Student: The target is a HicA family toxin of a type II toxin-antitoxin system, from Methanocorpusculaceae archaeon Ag1: MPVSKRKFAAVVQKKGFLEVRNRDHVIFVFTDAAGKPNAKIQTKMSHGTGNDISDRLLVFMAKQMKLGKKAELDKYIDCSISEAQYRTILRKQNFHV

The starting binder is a nanobody, numbered sequentially along its chain: EVQLVESGGGTVQPGGSLRLSCEVSGTTSRVKVTGWDRQAPGKQRELVATIQISGITRYADSVKGRFAISRDKDKNTVYLEMNNLKPEDTAVYYCDVWQPVEPGLSWRHSWGQGTQVTVSS

Backbone model:
Amino acid sequence: MPVSKRKFAAVVQKKGFLEVRNRDHVIFVFTDAAGKPNAKIQTKMSHGTGNDISDRLLVFMAKQMKLGKKAELDKYIDCSISEAQYRTILRKQNFHV
Amino acid sequence: EVQLVESGGGTVQPGGSLRLSCEVSGTTSRVKVTGWDRQAPGKQRELVATIQISGITRYADSVKGRFAISRDKDKNTVYLEMNNLKPEDTAVYYCDVWQPVEPGLSWRHSWGQGTQVTVSS
């Protein structure tokens, strides 16, 4: 199923990401448990046309978010993976979040 | 460039309350996170609470249920209401902000001079 840009942005901001816009991209930067930005975990998408994020881009975004596969990103977006579970996944990879 | 001025610190007895204020001025349109840190003598600086521009708040475990961070609707002043204060809350409290720096994505962290909070019997 395609993932809308609007849904992605809303979900990730509720689960620990900050949205930063520049001329070319919308960037989502993860925060530590206290809410401070952590530049080591981030993902981005272009401002480009279309309402949906392509499957190809979702694969890249899953890697950038340290989820490995698109299927795991899909679970994060549909709330099968909570913010707390995502932080546990990152901590197992030695990120301080 | 932003400037931050903290106020509202003081000395209180255990169980008491204080309200800290932070006036944020200058070029504030890029501020994404405002918060309060504290540092007690001989200890590392620790985060107390944050409020994101979206309104989401986060708290250190040691202050949950006792402290509340809020922001004035004009976005120029951030408050920390501190209730049921304990001696371990004694510290200098700093208001701070995080803003992105273009064209790359790095973060500028700015803070004020701090305000002393002392909790003693």

Where do they meet?

Tutor: Around the target's strand residues Leu18, Val20, Ile27 and Val29, its loop from Ala33 to Pro37, and helix residues Lys14 and Glu83. Every structure and outcome here is computed, not measured. Each candidate mutates the baseline, the best binder so far.

Student: In the binder's CDR2, Ile56 touches target Lys14 and Thr57 has no steady partner. In CDR3, Leu105 covers target Val20, Ile27 and Val29. Would Ile56 to Val, Thr57 to Leu and Leu105 to Ser give a better binder?

Tutor: No, a predicted equivalent, so the baseline stays. Val56 grazes target Gln13, Leu57 stays free, and Ser105 only brushes Ala39 and Gln42. Binder Thr50 and Arg58 gain target Gly35, perhaps compensating.

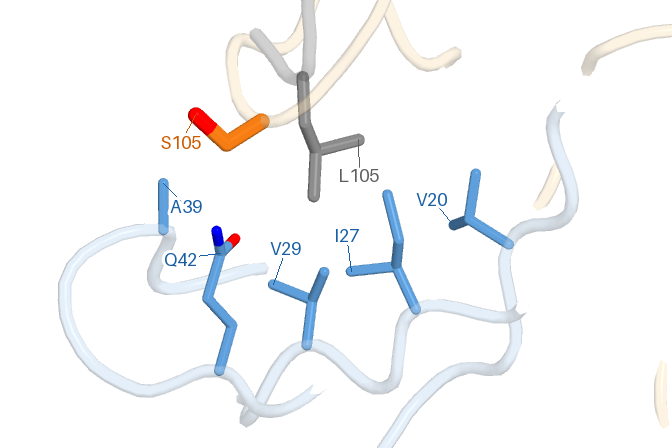
Leu105 to Ser near target Val20, Ile27 and Val29, with the old side chain gray, the new orange and target residues blue. Only one of the repeated predictions is pictured each time, with dashes for its possible hydrogen bonds; the description keeps to bonds found in a majority of the models.

Student: Lys32 in CDR1 grazes target Glu19, and Gln52 in CDR2 rests on Leu18. Would Lys32 to Thr, Gln52 to Glu and Leu105 to Ile hurt the grip?

Tutor: Yes, predicted binding weakens. Thr32 and Glu52 both touch target Leu18, while Ile105 merely skims Ala39. A charge beside leucine may be costly, but no mutation is isolated.

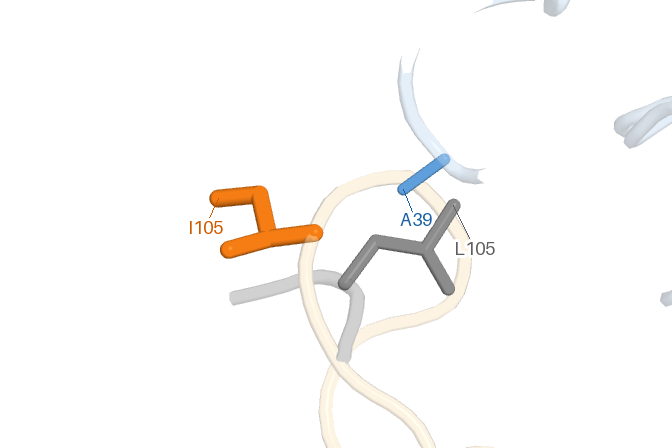
Leu105 to Ile near target Ala39, with the old binder overlaid on the new pose.

Student: Arg30 in CDR1 brushes target Val20 and Arg21; Pro100 in CDR3 sits on Val20. Do Arg30 to Tyr and Pro100 to Phe make a better or worse binder?

Tutor: A worse one, as modelled. Tyr30 finds no partner. Phe100 reaches target Val20 and Ile27 and binder Glu102 gains Asn22, but Leu105 loses Val20. Proline may have helped shape the loop.

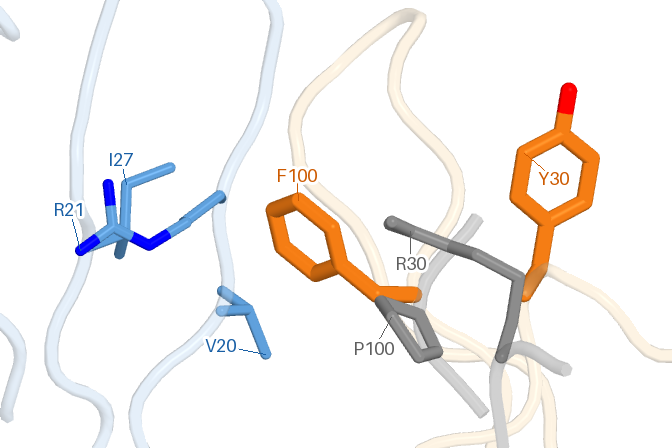
Pro100 to Phe and Arg30 to Tyr, with target Val20, Arg21 and Ile27.

Student: Trp107 in CDR3 spans target Leu18, Val20, Val29 and Pro37. Does binding get worse or better with Trp107 to Tyr?

Tutor: Worse, the prediction says. Tyrosine keeps three partners but loses Val20, probably because a single ring covers less of this hydrophobic patch.

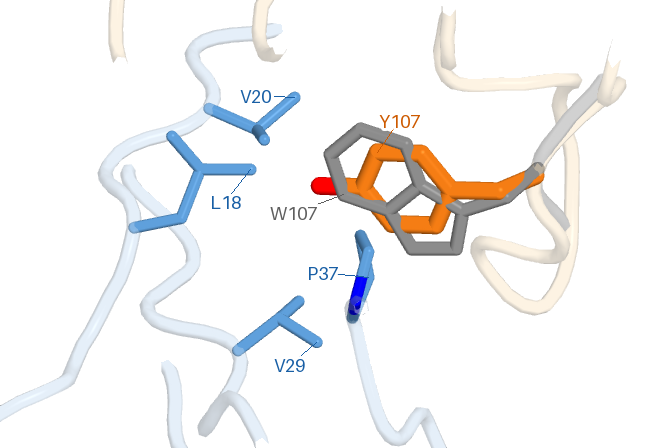
Trp107 to Tyr, with target Leu18, Val20, Val29 and Pro37.

Student: Gln52 lies against target Leu18, and Pro103 in CDR3 has no lasting contact. Would Gln52 to Leu with Pro103 to Ser give a better binder?

Tutor: Yes, a better predicted binder, and the new baseline. Leu52 touches target Gly16 and Leu18, while Ser103 makes no firm contact. Binder Lys32 gains Leu18, though Leu105 leaves Val20 and Ile27. Leucine meeting leucine is a plausible reason, but the mutations come together.

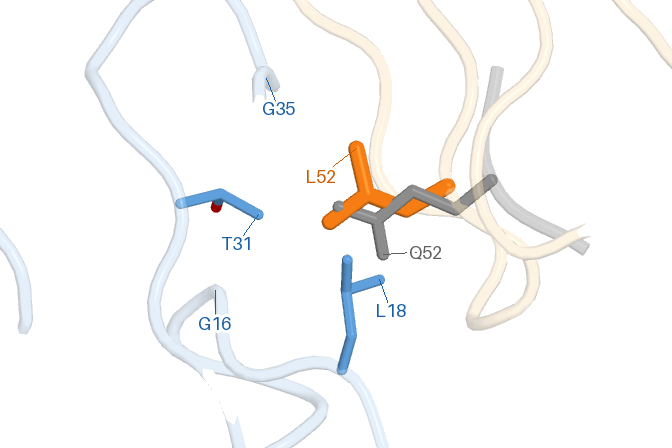
Gln52 to Leu, with target Gly16 and Leu18.

Student: Val33 in CDR1 rests on target Leu18, and Ser54 in CDR2 grazes Gln13. Would Val33 to Tyr and Ser54 to Arg hurt the grip?

Tutor: Yes, predicted binding is far weaker. No reliable arrangement of the complex emerges, so there are no new contacts to interpret.

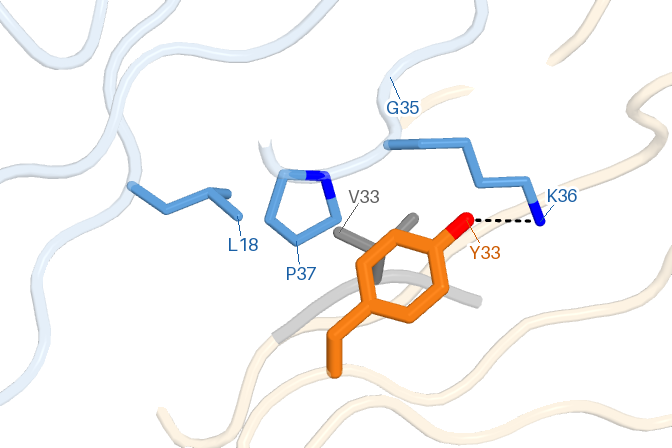
Val33 to Tyr, with target Leu18, Lys36 and Pro37.

Student: Does Val33 to Tyr alone, at that same Leu18 contact, make a better or worse binder?

Tutor: A far worse one in the model, again with uncertain placement. Tyrosine is enough to do the damage, probably because its ring overfills a space suited to valine.

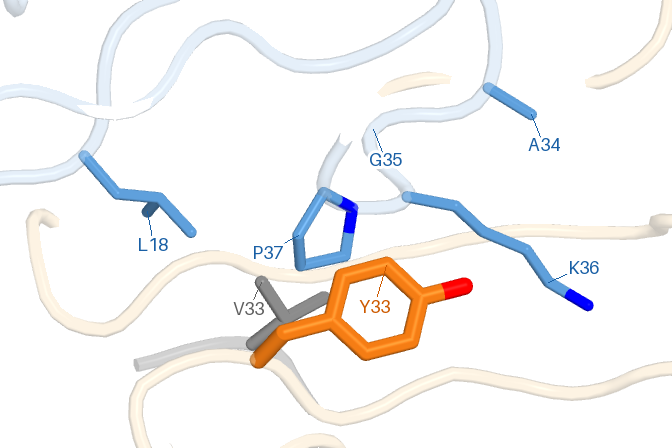
Val33 to Tyr alone, with target Leu18 and the loop from Ala34 to Pro37.

Student: Thr50 in CDR2 hydrogen-bonds to the backbone of target Ala34. Does binding get worse or better with Thr50 to Trp?

Tutor: Worse, computationally. Trp50 lies along target Ala33, Ala34 and Gly35, but the hydrogen bond goes, and binder Arg58 loses Ala34. New contacts from Ser54 and Ser103 apparently cannot make up for that.

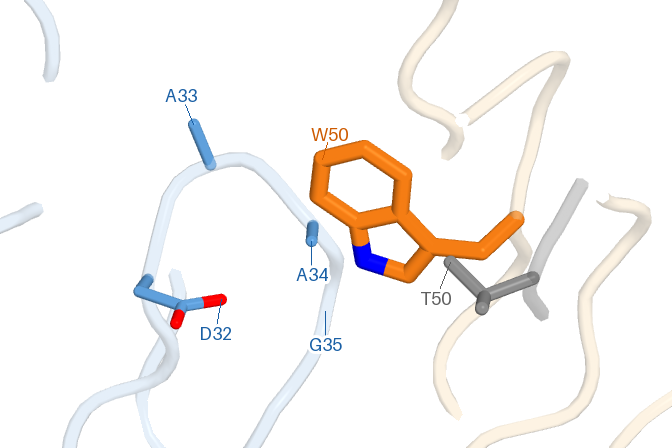
Thr50 to Trp, with target Ala33, Ala34 and Gly35.

Student: Arg58 in CDR2 touches target Ala33 and Ala34 and forms a salt bridge with Glu83, near the like-charged Arg87. Gly104 in CDR3 skims Gln42. Would Thr50 to Val, Arg58 to Trp and Gly104 to Asn give a better binder?

Tutor: No, a far worse one is predicted, with no trustworthy docking. Removing both the threonine hydroxyl and the arginine charge may strip out two polar anchors, though Asn104 could contribute.

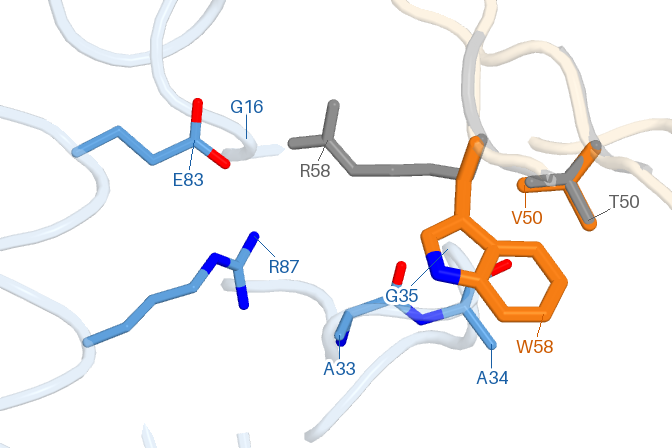
Arg58 to Trp and Thr50 to Val, overlaid on the earlier pose near target Ala34, Glu83 and Arg87.

Student: Gly104 only brushes target Gln42. Would Gly104 to Ala hurt the grip?

Tutor: No, predicted binding improves, and this becomes the baseline. Ala104 settles on target Val20, and its backbone hydrogen-bonds to Gln42. The methyl probably fills a small hydrophobic gap and steadies the loop.

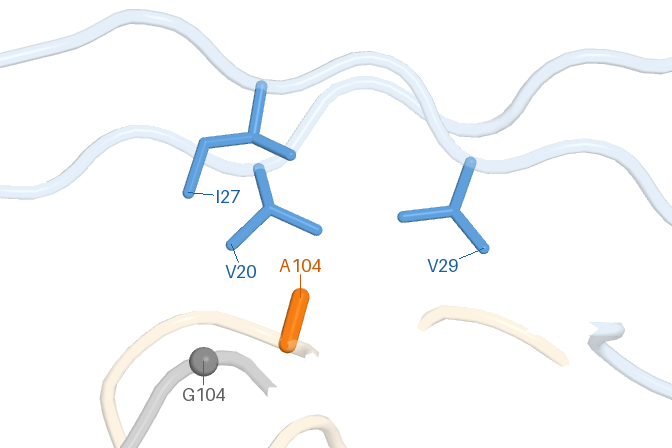
Gly104 to Ala, with target Val20, Ile27 and Val29.

Student: Neither Thr57 nor CDR3's Glu102 holds onto the target. Do Thr57 to Leu and Glu102 to Tyr make a better or worse binder?

Tutor: Neither; the prediction stays comparable and the baseline stands. Both new side chains remain unengaged, which likely explains the indifference.

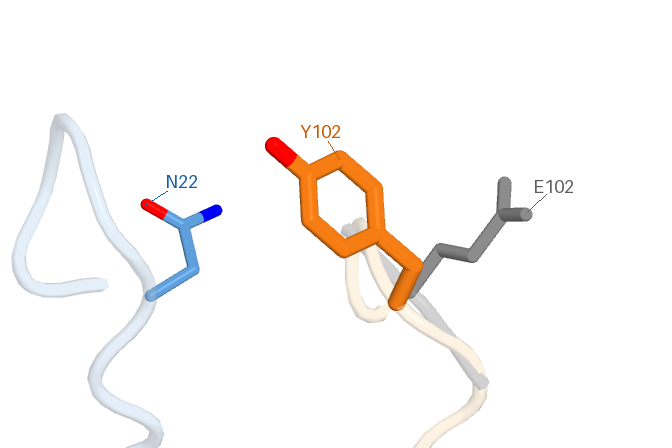
Glu102 to Tyr, with target Asn22.

Student: Thr50 bonds to target Ala34, Leu52 covers Gly16 and Leu18, and Ile56 meets Lys14. Does binding get worse or better with Thr50 to Leu, Leu52 to Glu and Ile56 to Gly?

Tutor: Far worse in the prediction, which cannot place the binder with confidence. Losing a hydroxyl and two hydrophobic side chains together plausibly undoes CDR2's hold.

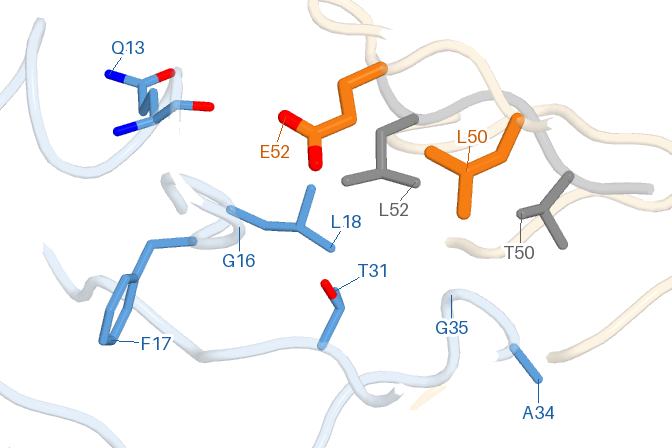
Leu52 to Glu and Thr50 to Leu, with target Gly16, Leu18 and Ala34.

Student: Ser54 skims target Gln13, Pro100 touches Val20, and Trp107 spans the hydrophobic patch. Would Ser54 to Pro, Pro100 to Leu and Trp107 to Phe give a better binder?

Tutor: No, a far worse one, as modelled. Pro54 and Leu100 keep the old partners, but Phe107 loses target Leu18 and Val20. Binder Lys32 also loses Leu18, and Arg58 loses Ala34. The smaller ring is a suspect, given the tyrosine result.

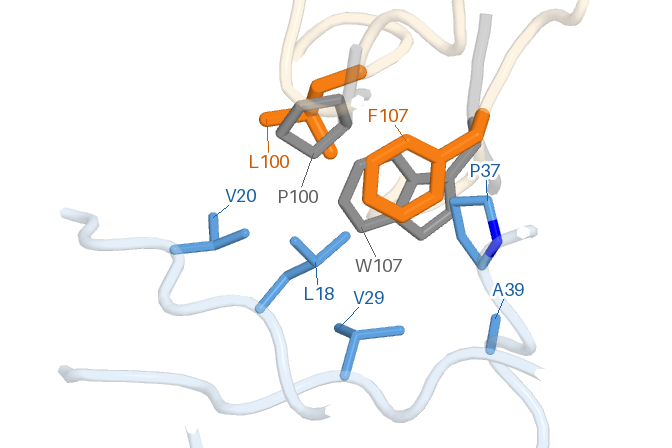
Trp107 to Phe and Pro100 to Leu, with target Leu18, Val20, Val29 and Pro37.

Student: Leu52 covers target Gly16 and Leu18, Ala104 holds Val20 and Gln42, and Leu105 now just grazes Ala39 and Gln42. Would Leu52 to Arg, Ala104 to Gly and Leu105 to Thr hurt the grip?

Tutor: Yes, predicted binding falls sharply. Arg52 keeps target Leu18 and bonds to the Phe17 backbone, but Gly104 and Thr105 make only glancing contacts. Binder Lys32 loses Leu18 and Glu19, and Ile56 loses Lys14. One new hydrogen bond seemingly cannot replace all that.

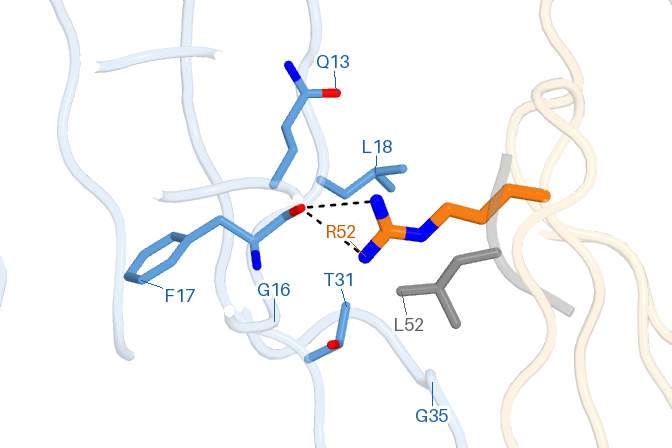
Leu52 to Arg, with target Gly16, Phe17 and Leu18.

Student: At that Gly16 and Leu18 contact, does Leu52 to Ile alone make a better or worse binder?

Tutor: A far worse one, by prediction. Ile52 keeps target Leu18 but loses Gly16, and binder Lys32 comes off Leu18. The two side chains are similarly hydrophobic, so shape probably matters: isoleucine branches closer to the backbone.

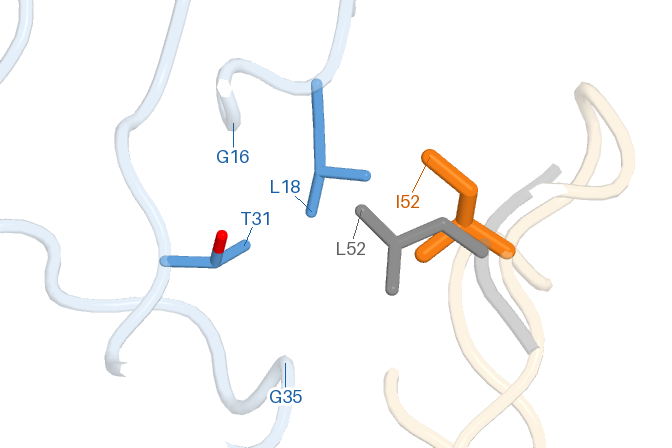
Leu52 to Ile, with target Gly16 and Leu18.

Student: In CDR3, Ser103 brushes target Asn22, Ile27 and Gln42, Ala104 holds Val20 and Gln42, and Ser106 is free. Does binding get worse or better with Ser103 to Pro, Ala104 to Asp and Ser106 to Asp?

Tutor: It is expected to get worse. None of the three makes steady contact, although binder Leu105 returns to target Val20 and Ile27. Aspartate probably suits that hydrophobic spot poorly.

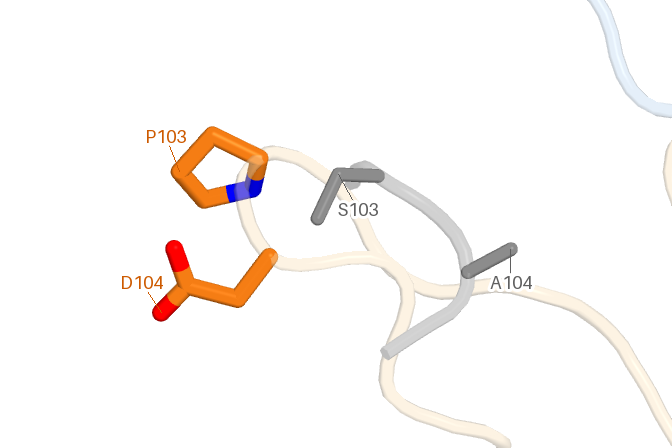
Ala104 to Asp and Ser103 to Pro, with the old binder overlaid on the new pose and no target residue near enough to draw.

Student: Ile53 in CDR2 and Val101 in CDR3 lack steady partners, while Ile56 touches target Lys14. Would Ile53 to Ser, Ile56 to Val and Val101 to Leu give a better binder?

Tutor: Yes, a better predicted binder, so all three carry forward. Ser53 grazes target Leu18, Val56 keeps Lys14, Leu101 stays free, and binder Ala104 gains Ile27. These small shifts do not clearly explain the gain.

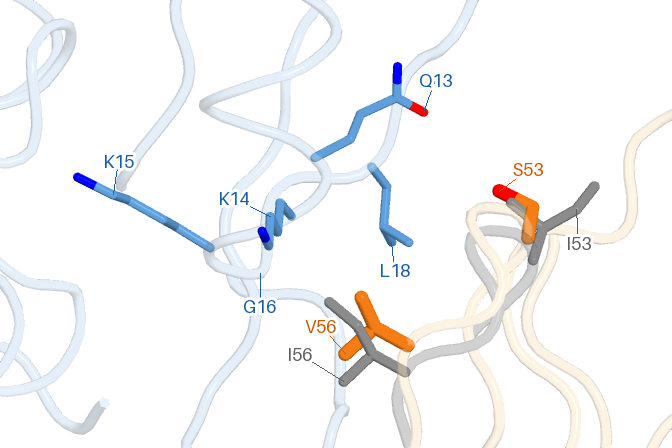
Ile56 to Val and Ile53 to Ser, with target Gln13, Lys14 and Leu18.

Student: Which design is best overall?

Tutor: That last candidate, predicted to bind far better than the start, with a confidently modelled interface. It carries Leu52, Ser53, Val56, Leu101, Ser103 and Ala104: EVQLVESGGGTVQPGGSLRLSCEVSGTTSRVKVTGWDRQAPGKQRELVATILSSGVTRYADSVKGRFAISRDKDKNTVYLEMNNLKPEDTAVYYCDVWQPLESALSWRHSWGQGTQVTVSS

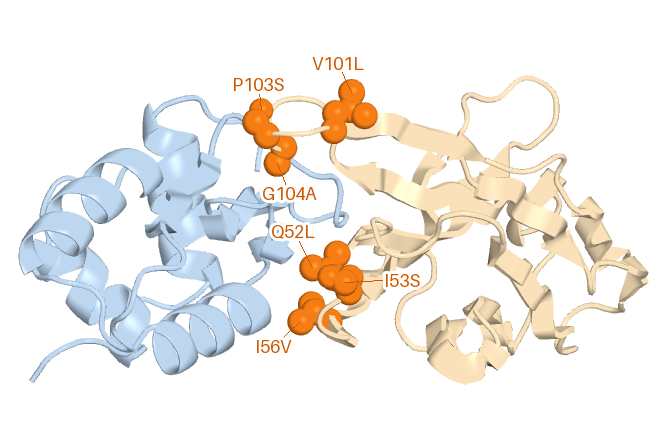
The final complex, with the target pale blue, the binder pale orange and mutated side chains as orange spheres.

Student: So what does this target want from a binder?

Tutor: The predictions favor closely fitted hydrophobic cover over target Leu18 and Val20: broad Trp107, compact Val33, Leu52 and small Ala104, supported by Lys32 and Pro100. They favor keeping the Thr50 hydroxyl at the target's Ala34 backbone and, less certainly, Arg58 opposite Glu83. Binder Leu47 and Trp98 also hold the target's loop, though neither is varied. Position 57 appears tolerant, as may 102 and 105. The predictions argue against bulky rings at 33 and 50, smaller rings at 107 and isoleucine at 52, and, on evidence from combined mutations only, against charges at 52 and 104.